How does a small protein grip a surface that is both oily and charged? The site on this MmcQ-like protein mixes aromatic rings with arginines and lysines, so a binder has to cover nonpolar patches while giving nearby charges suitable partners. Our binder is a nanobody, and all structures and binding effects here are computed rather than observed.

Target sequence: MLTEERFCKLALGFPEAVQSGHFDVTDFRVRGKIFATLRPKDGRAVVKLSPDEQRLLMETAAGQFEPIPGSWGQRGWTRVVLDMADEASVRHAMAMGWRSVAPKTLLQAAP

Starting nanobody: DVQLVESGGGLVQPGGSLRLSCAASESIDEFYSMAWYRQGPGEQRELVAVIALFDETKYADSVKGRFTISRDNAKNMVYLLMSNLRPEDTAVYYCNRRGEGPWGQGTQVTVSS

Computed backbone of the complex, before any changes:
């Protein structure tokens, strides 16, 4: 189980990650690009993965990750099932998401 | 940096309609929420509508049911369809990636009283 507060703290721990939002949706960005979102109203937590990464996490961390319905999920946007998720799995997923949107120079300075 | 150019404003009568357009110089792809803001005379710029990831939309209470935001990522376009316009909707309208600069010139909407 992962709380919404903990999800936010994990996302903000990545280099140059910033929190932003509009109305009732929070998002987490690197240089303007979103790699994770949280909607507190219903607890929907989402990370951006590649389709291959999404498939791998669904296989290796069964029950913790689900694709967003439709073409968004097919492009790798992935819901974190907070009630079933463990922090290590979510940190790993977020790291992949952060790497997918971070600029090359930032990737060279980070693992 | 992306440049955003607003158009489609004008003078309309109360109850009228306008469609605003926003052209982006770079892709406004799946990684961005897009929004419309407005600034009336002597007022602060306020958020009017957002189209977020997963094509979810939200509106300020003052425009719910009258305004519709949409986008066409393939054309790098964002739209605001405004209907049943009121004098209180008179403002310069801006599109942006959630309030981040730089801001464009905007497009003036004037609803005659």
């Amino acid at each position: 189980m992962l709380t919404e507060e903990r999800f936010c703290k994990l996302a903000l721990g990545f280099p140059e990650a910033v929190q932003s939002g509009h109305f009732d949706v929070t998002d987490f960005r690197v240089r303007g690009k979103i790699f994770a979102t949280l909607r507190p109203k219903d607890g929907r937590a989402v990370v951006k993965l590649s389709p291959d990464e999404q498939r791998l996490l669904m296989e290796t961390a069964a029950g913790q990750f689900e694709p967003i319905p439709g073409s968004w999920g097919q492009r790798g946007w992935t819901r974190v099932v907070l009630d079933m998720a463990d922090e290590a799995s979510v940190r790993h997923a977020m790291a992949m998401g952060w790497r997918s949107v971070a600029p090359k120079t930032l990737l060279q300075a980070a693992p | 940096d992306v440049q955003l150019v607003e158009s489609g404003g004008g003078l309309v009568q109360p109850g009228g309609s306008l469609r605003l357009s926003c052209a982006a110089s770079e892709s406004i792809d799946e990684f961005y929420s897009m929004a419309w803001y407005r600034q009336g005379p002597g007022e602060q710029r306020e958020l009017v509508a957002v189209i977020a990831l997963f094509d979810e939309t939200k509106y300020a209470d003052s425009v719910k049911g009258r305004f519709t935001i949409s986008r066409d990522n393939a054309k790098n376009m964002v739209y605001l369809l405004m209907s049943n316009l009121r004098p209180e909707d008179t403002a310069v309208y801006y599109c942006n990636r959630r309030g981040e600069g730089p801001w464009g010139q905007g497009t003036q909407v004037t609803v005659s009283s």

Numbering runs sequentially along each chain, not by an antibody scheme. Mutations are always in the binder, and each design is compared with the template, the best design so far.

At the start, the binder's CDR1 loop lies along target K33 and I34, CDR2 reaches target W72 and W77, and CDR3 sits by target R29.

## Design 1: CDR2 and CDR3

Up, down, or flat: binding after F54N+Y59G+R98E?

Result: Down, by prediction. Binder F54 normally rests against target R44, V46, I68, W72 and W77, R98 pairs with target D27, and Y59 only grazes the target. The variant has no reliable pose. Losing the ring or reversing the charge could each be responsible.

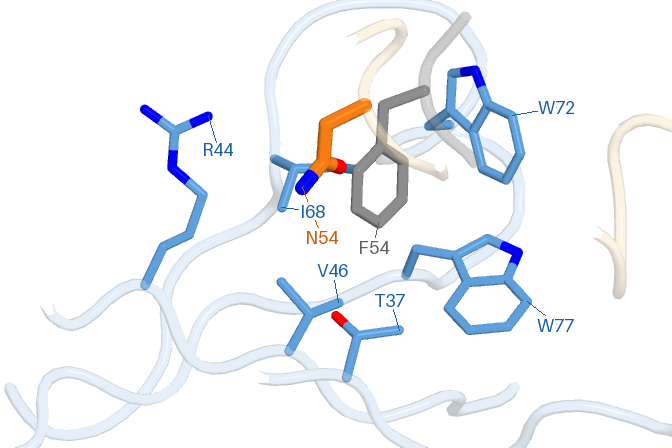
F54N near target V46, I68, W72 and W77, with the old side chain gray, the new one orange and target residues blue. In every panel, a dashed line is a polar contact in that particular model; the text follows the consensus of the predictions, so the two can differ.

## Design 2: Position 54

Would dropping F54W from the panel mean missing a better binder?

Result: No, predicted binding declines. Tryptophan keeps the aromatic character but adds bulk, and no dependable pose emerges. The pocket lined by target W72 and W77 may be sensitive to shape.

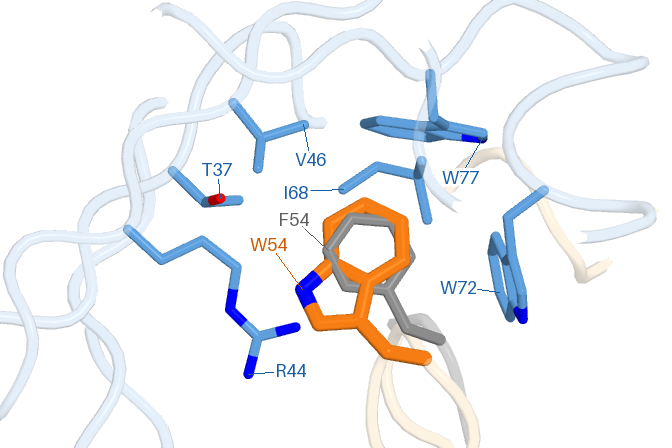
F54W beside target I68, W72 and W77.

## Design 3: Position 54

Does F54V make a better binder?

Result: No, a worse one in the model. Its placement is uncertain, but valine is probably too short to span the target residues that phenylalanine touches.

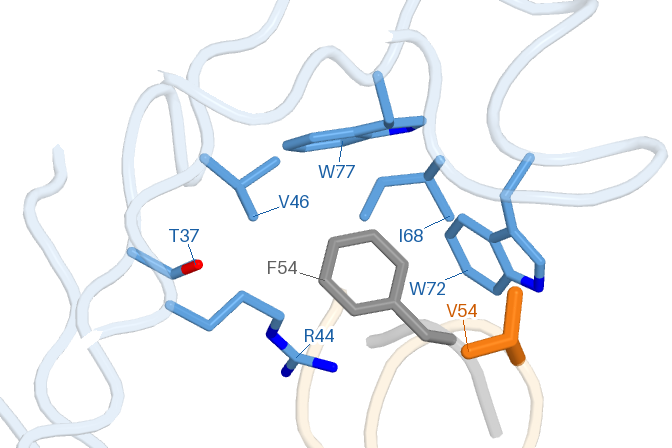
F54V, laid onto the template's pose, near target V46, W72 and W77.

## Design 4: Position 54

A colleague thinks F54I binds more poorly than the template. Is that so?

Result: Yes, according to the prediction. Isoleucine is hydrophobic but has no flat ring, and the complex is again unsettled. Oiliness alone seems insufficient here.

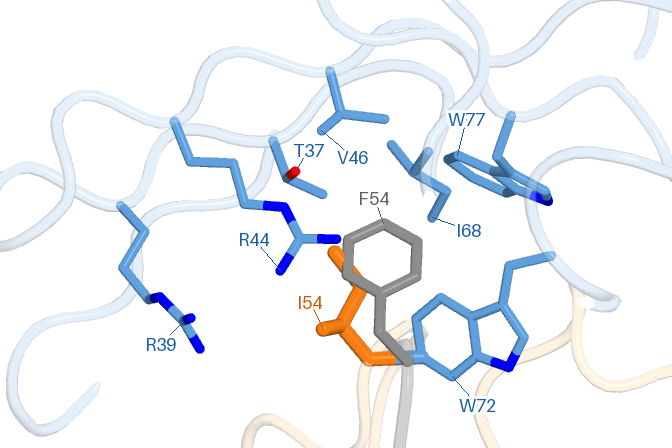
F54I near target V46, I68, W72 and W77.

## Design 5: CDR1 and CDR2

Is Y32M+L53I+F54L a poorer binder?

Result: Yes, it is expected to be. In the template, binder Y32 lies against target G32 and K33, and L53 joins F54 on the target tryptophans. The variant loses two rings and has no trustworthy pose, so blame cannot be assigned.

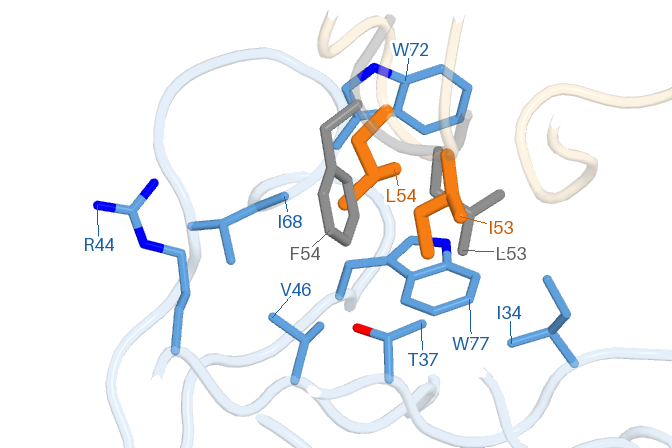
F54L and L53I near target I34, W72 and W77.

## Design 6: CDR2

Does binding go up, down, or stay flat with A52L+F54E+Y59W?

Result: Down, as modelled. Binder A52 and Y59 only brush target H22 and F23, respectively. No clear pose survives. A charge in the largely nonpolar pocket at 54 is a plausible cause, though it is not tested alone.

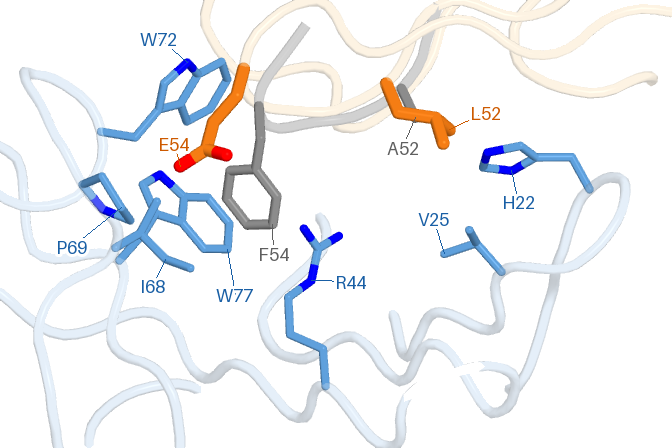
F54E and A52L, laid onto the template's pose, near target H22, W72 and W77.

## Design 7: Position 55

If I skip D55V, do I miss a better binder?

Result: No, computed binding falls. Binder D55 leans on target W72, which might seem to suit valine. Yet the variant has no convincing pose, and the contacts do not say why.

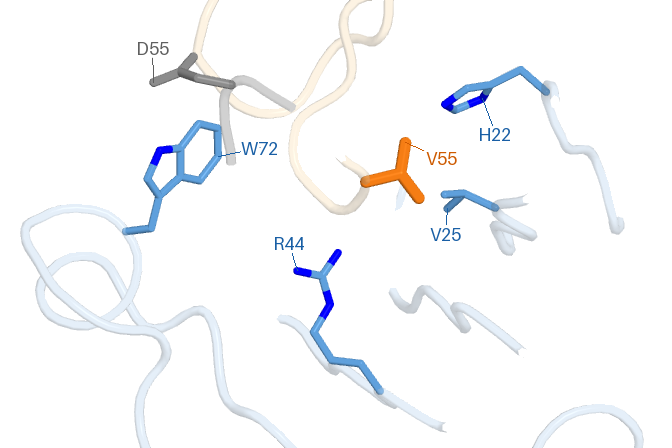
D55V, laid onto the template's pose, near target R44 and W72.

## Design 8: Position 98

Does R98Y improve the binder?

Result: Yes, it is predicted to. Binder R98 forms a salt bridge with target D27 but also sits close to the positive R29. Tyrosine rests on target G21 and H22, hydrogen bonds to the G21 backbone, and gains a backbone hydrogen bond to R29. Relieving the repulsion and adding these contacts apparently outweighs the lost bridge. R98Y joins the template.

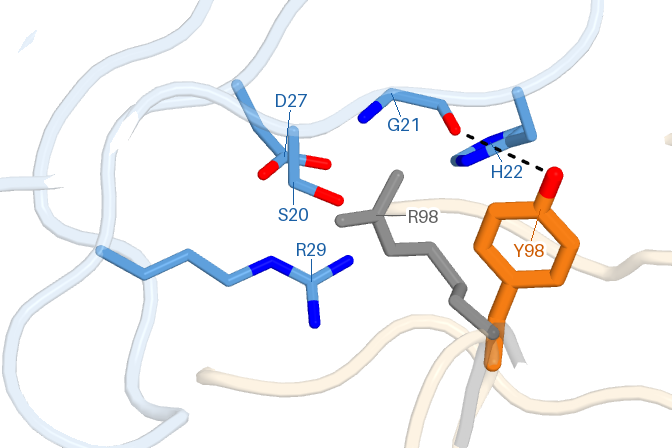
R98Y among target G21, H22, D27 and R29.

## Design 9: Position 33

Is my colleague's hunch true, that S33L weakens binding?

Result: No, predicted binding is stronger. Serine hardly reaches the target, whereas leucine nestles against target H22 and F23, probably filling unused space. The pose also shifts. Binder E30 trades its salt bridges with target K48 and R75 for one with K33, and binder Y32 hydrogen bonds to the target I34 backbone. S33L is carried forward.

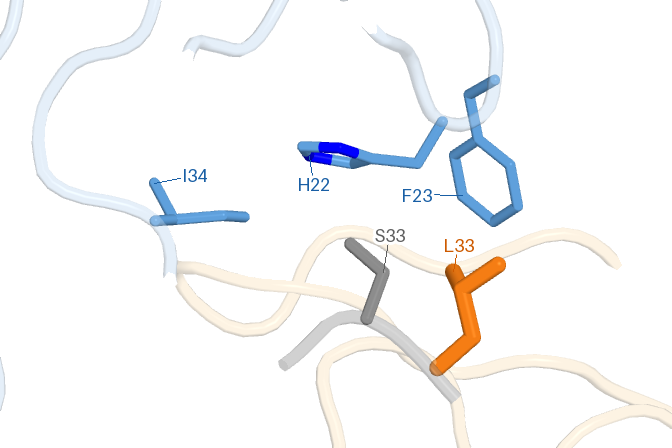
S33L beside target H22, F23 and I34.

## Design 10: Position 33

Is L33F a poorer binder than the template?

Result: Yes, far poorer in the model. The ring keeps target H22 but swaps F23 for V25. As the pose moves, binder E30 and Y32 lose their hold on target K33, the new bond to I34 breaks, and binder R97 nears the like-charged target R29. Phenylalanine seems too bulky here.

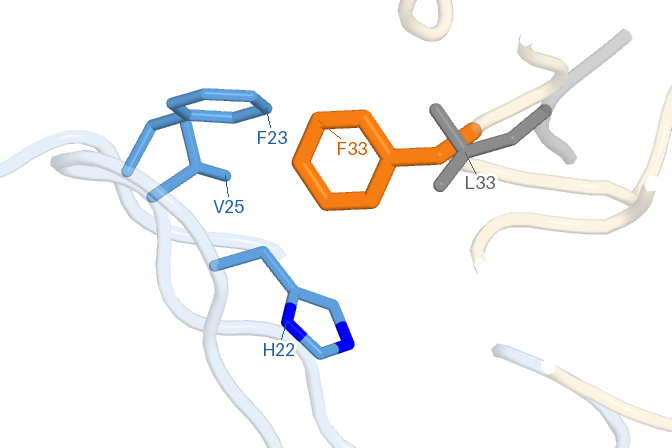
L33F beside target H22, F23 and V25.

## Design 11: Position 54

Up, down, or flat: F54W on the updated template?

Result: Sharply down, by prediction. Tryptophan retains most of the pocket but loses target R44. Binder L53 also comes off target W77, and D55 off W72, suggesting that the larger ring displaces its neighbors.

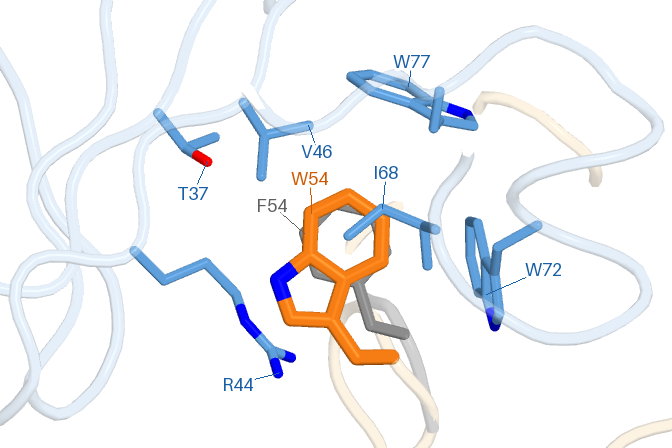
F54W among target R44, V46, I68, W72 and W77.

## Design 12: Position 58

I'm tempted to drop K58R. Would I miss a better binder?

Result: No, modelled binding is about the same. Both side chains touch target F23, and arginine adds a salt bridge with target D24. Exposed ion pairs often gain little because water competes for them. The template keeps lysine.

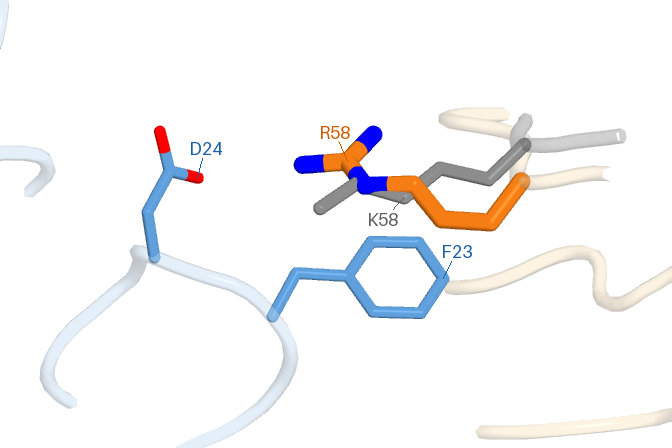
K58R beside target F23 and D24.

## Design 13: Position 32

Does Y32S make a better binder?

Result: No, it is predicted to be worse. Serine finds a hydrogen bond to target R29 but gives up tyrosine's contacts with target K33 and I34, including the bond to the I34 backbone. That looks like a poor exchange.

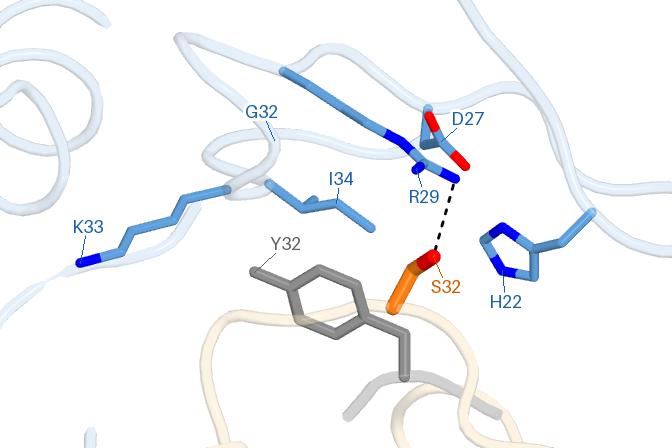
Y32S near target R29, K33 and I34.

## Design 14: Position 54

My colleague expects F54T to bind more poorly. Does the model agree?

Result: Yes, predicted binding is far weaker. No reliable pose remains. Small, polar threonine is unlikely to replace a ring spanning the target's hydrophobic pocket.

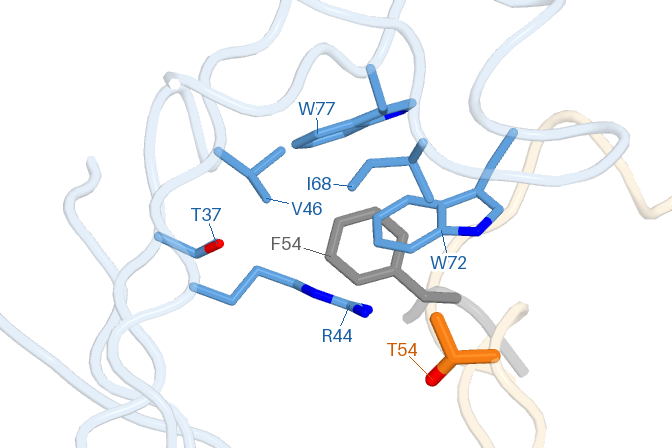
F54T near target V46, I68, W72 and W77.

## Design 15: CDR1 and CDR2

Is F31Q+A52L+F54W a poorer binder?

Result: No, it is computed to be better. Binder F31 has no stable contact in the current template. Glutamine lies against target K33, K48 and W77 and hydrogen bonds to the I34 backbone. Binder L52 covers target H22 as well as F23, and W54 touches all of phenylalanine's partners, including R44. The pose shifts, with binder D29 taking over the salt bridge to target K33 and E30 returning to target W72 and R75.

Since F54W alone is predicted to hurt, its companions may make room for it, but no single mutation can claim the gain. All three enter the template.

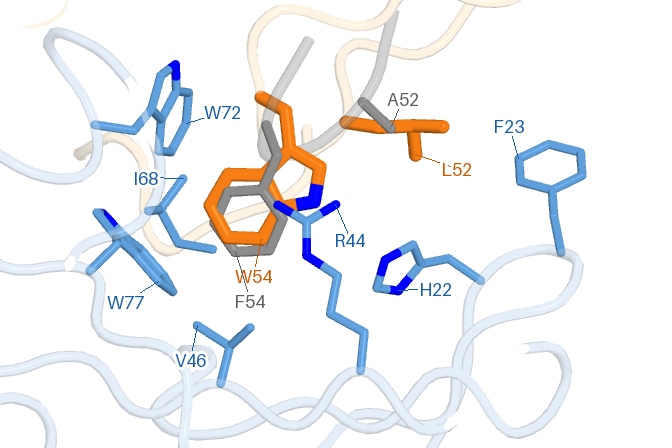
F54W and A52L near target H22, F23, W72 and W77.

## Design 16: CDR3

Which way does Y98F+G99S+E100A move binding: up, down, or nowhere?

Result: Down, in the prediction. Binder F98 keeps tyrosine's contacts and adds target F23, while position 99 stays marginal. Alanine loses E100's salt bridge with target R29 and its contact with G32. That is the likeliest cost, although it is not isolated.

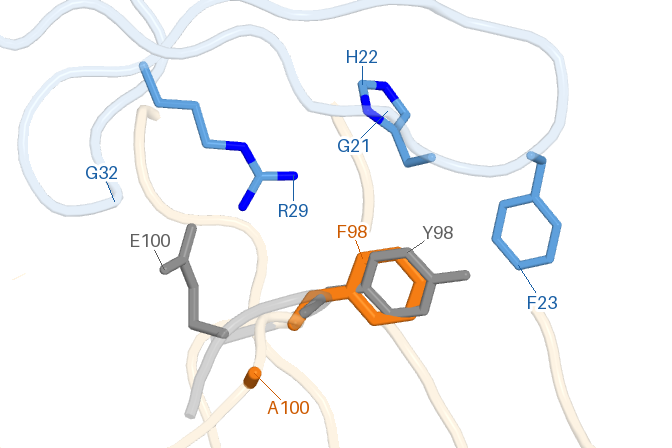
Y98F and E100A near target H22, F23, R29 and G32.

## Design 17: CDR2 and CDR3

Would leaving out L52P+Y98L+G99Y cost us a better binder?

Result: No, expected binding drops steeply. Binder P52 loses target F23 and barely reaches H22, L98 loses H22 too, and Y99 only skims the surface. Binder E30 also slips off target W72, R75 and W77. Uncovering the H22 patch probably contributes.

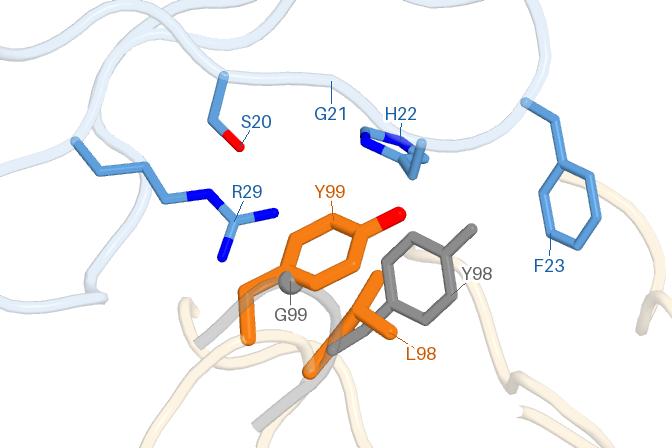
Y98L and G99Y near target G21, H22 and R29.

## Design 18: CDR1 and CDR3

Does Q31D+G99D+E100D make a better binder?

Result: No, a much worse one by prediction. Binder D31 gains a salt bridge with target K48 but loses one of glutamine's hydrogen bonds to the I34 backbone. D99 adds little, and the shorter D100 no longer bridges to target R29. Binder D29 also loses its bridge to target K33. Extra negative charge does not appear to make up for lost geometry.

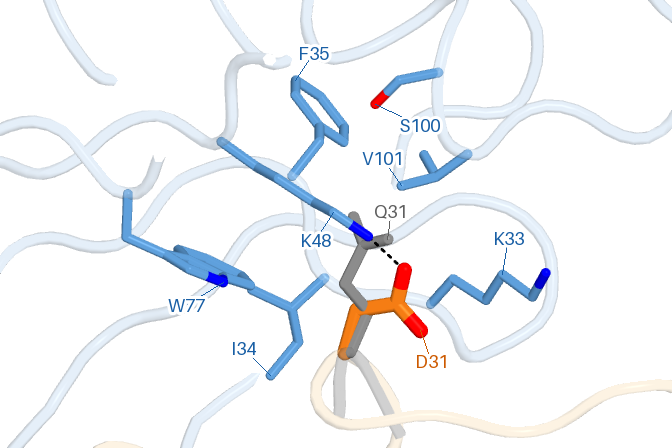
Q31D near target K33, I34, K48 and W77.

## What this target wants

The best is design 15, carrying F31Q+S33L+A52L+F54W+R98Y. It is predicted to bind far better than the starting nanobody, with a confidently modelled interface.

Final nanobody: DVQLVESGGGLVQPGGSLRLSCAASESIDEQYLMAWYRQGPGEQRELVAVILLWDETKYADSVKGRFTISRDNAKNMVYLLMSNLRPEDTAVYYCNRYGEGPWGQGTQVTVSS

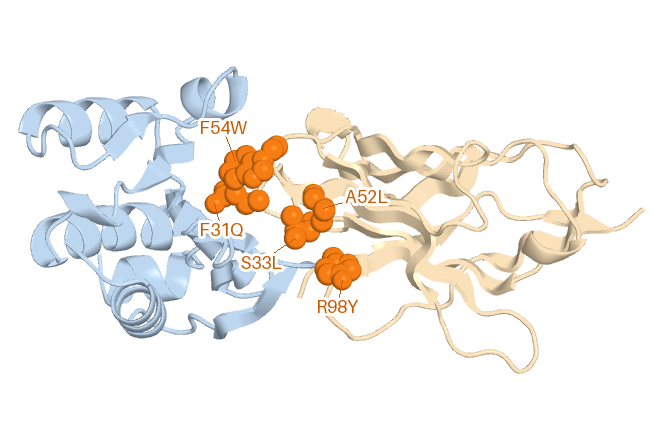
The final complex, with the target pale blue, the binder pale orange and the side chains that differ from the start as orange spheres.

The predictions favor an aromatic ring at binder position 54, in the pocket formed by target R44, V46, I68, W72 and W77. Phenylalanine suits it, while tryptophan is favored only alongside Q31 and L52. Around target H22 and F23, they favor leucine at 33 and neutral tyrosine at 98, with L52 adding cover.

Along target K33 and I34, the best design uses binder Y32 for packing and Q31 for hydrogen bonds. Its acids are placed to reach specific partners: binder D29 to target K33, E30 to R75, and E100 to R29.

The predictions argue against nonaromatic residues at 54, phenylalanine at 33, serine at 32, valine at 55, and a return to arginine at 98. Both designs that shorten E100 also fare worse, though other mutations come with them. A new salt bridge alone is no assurance of better predicted binding.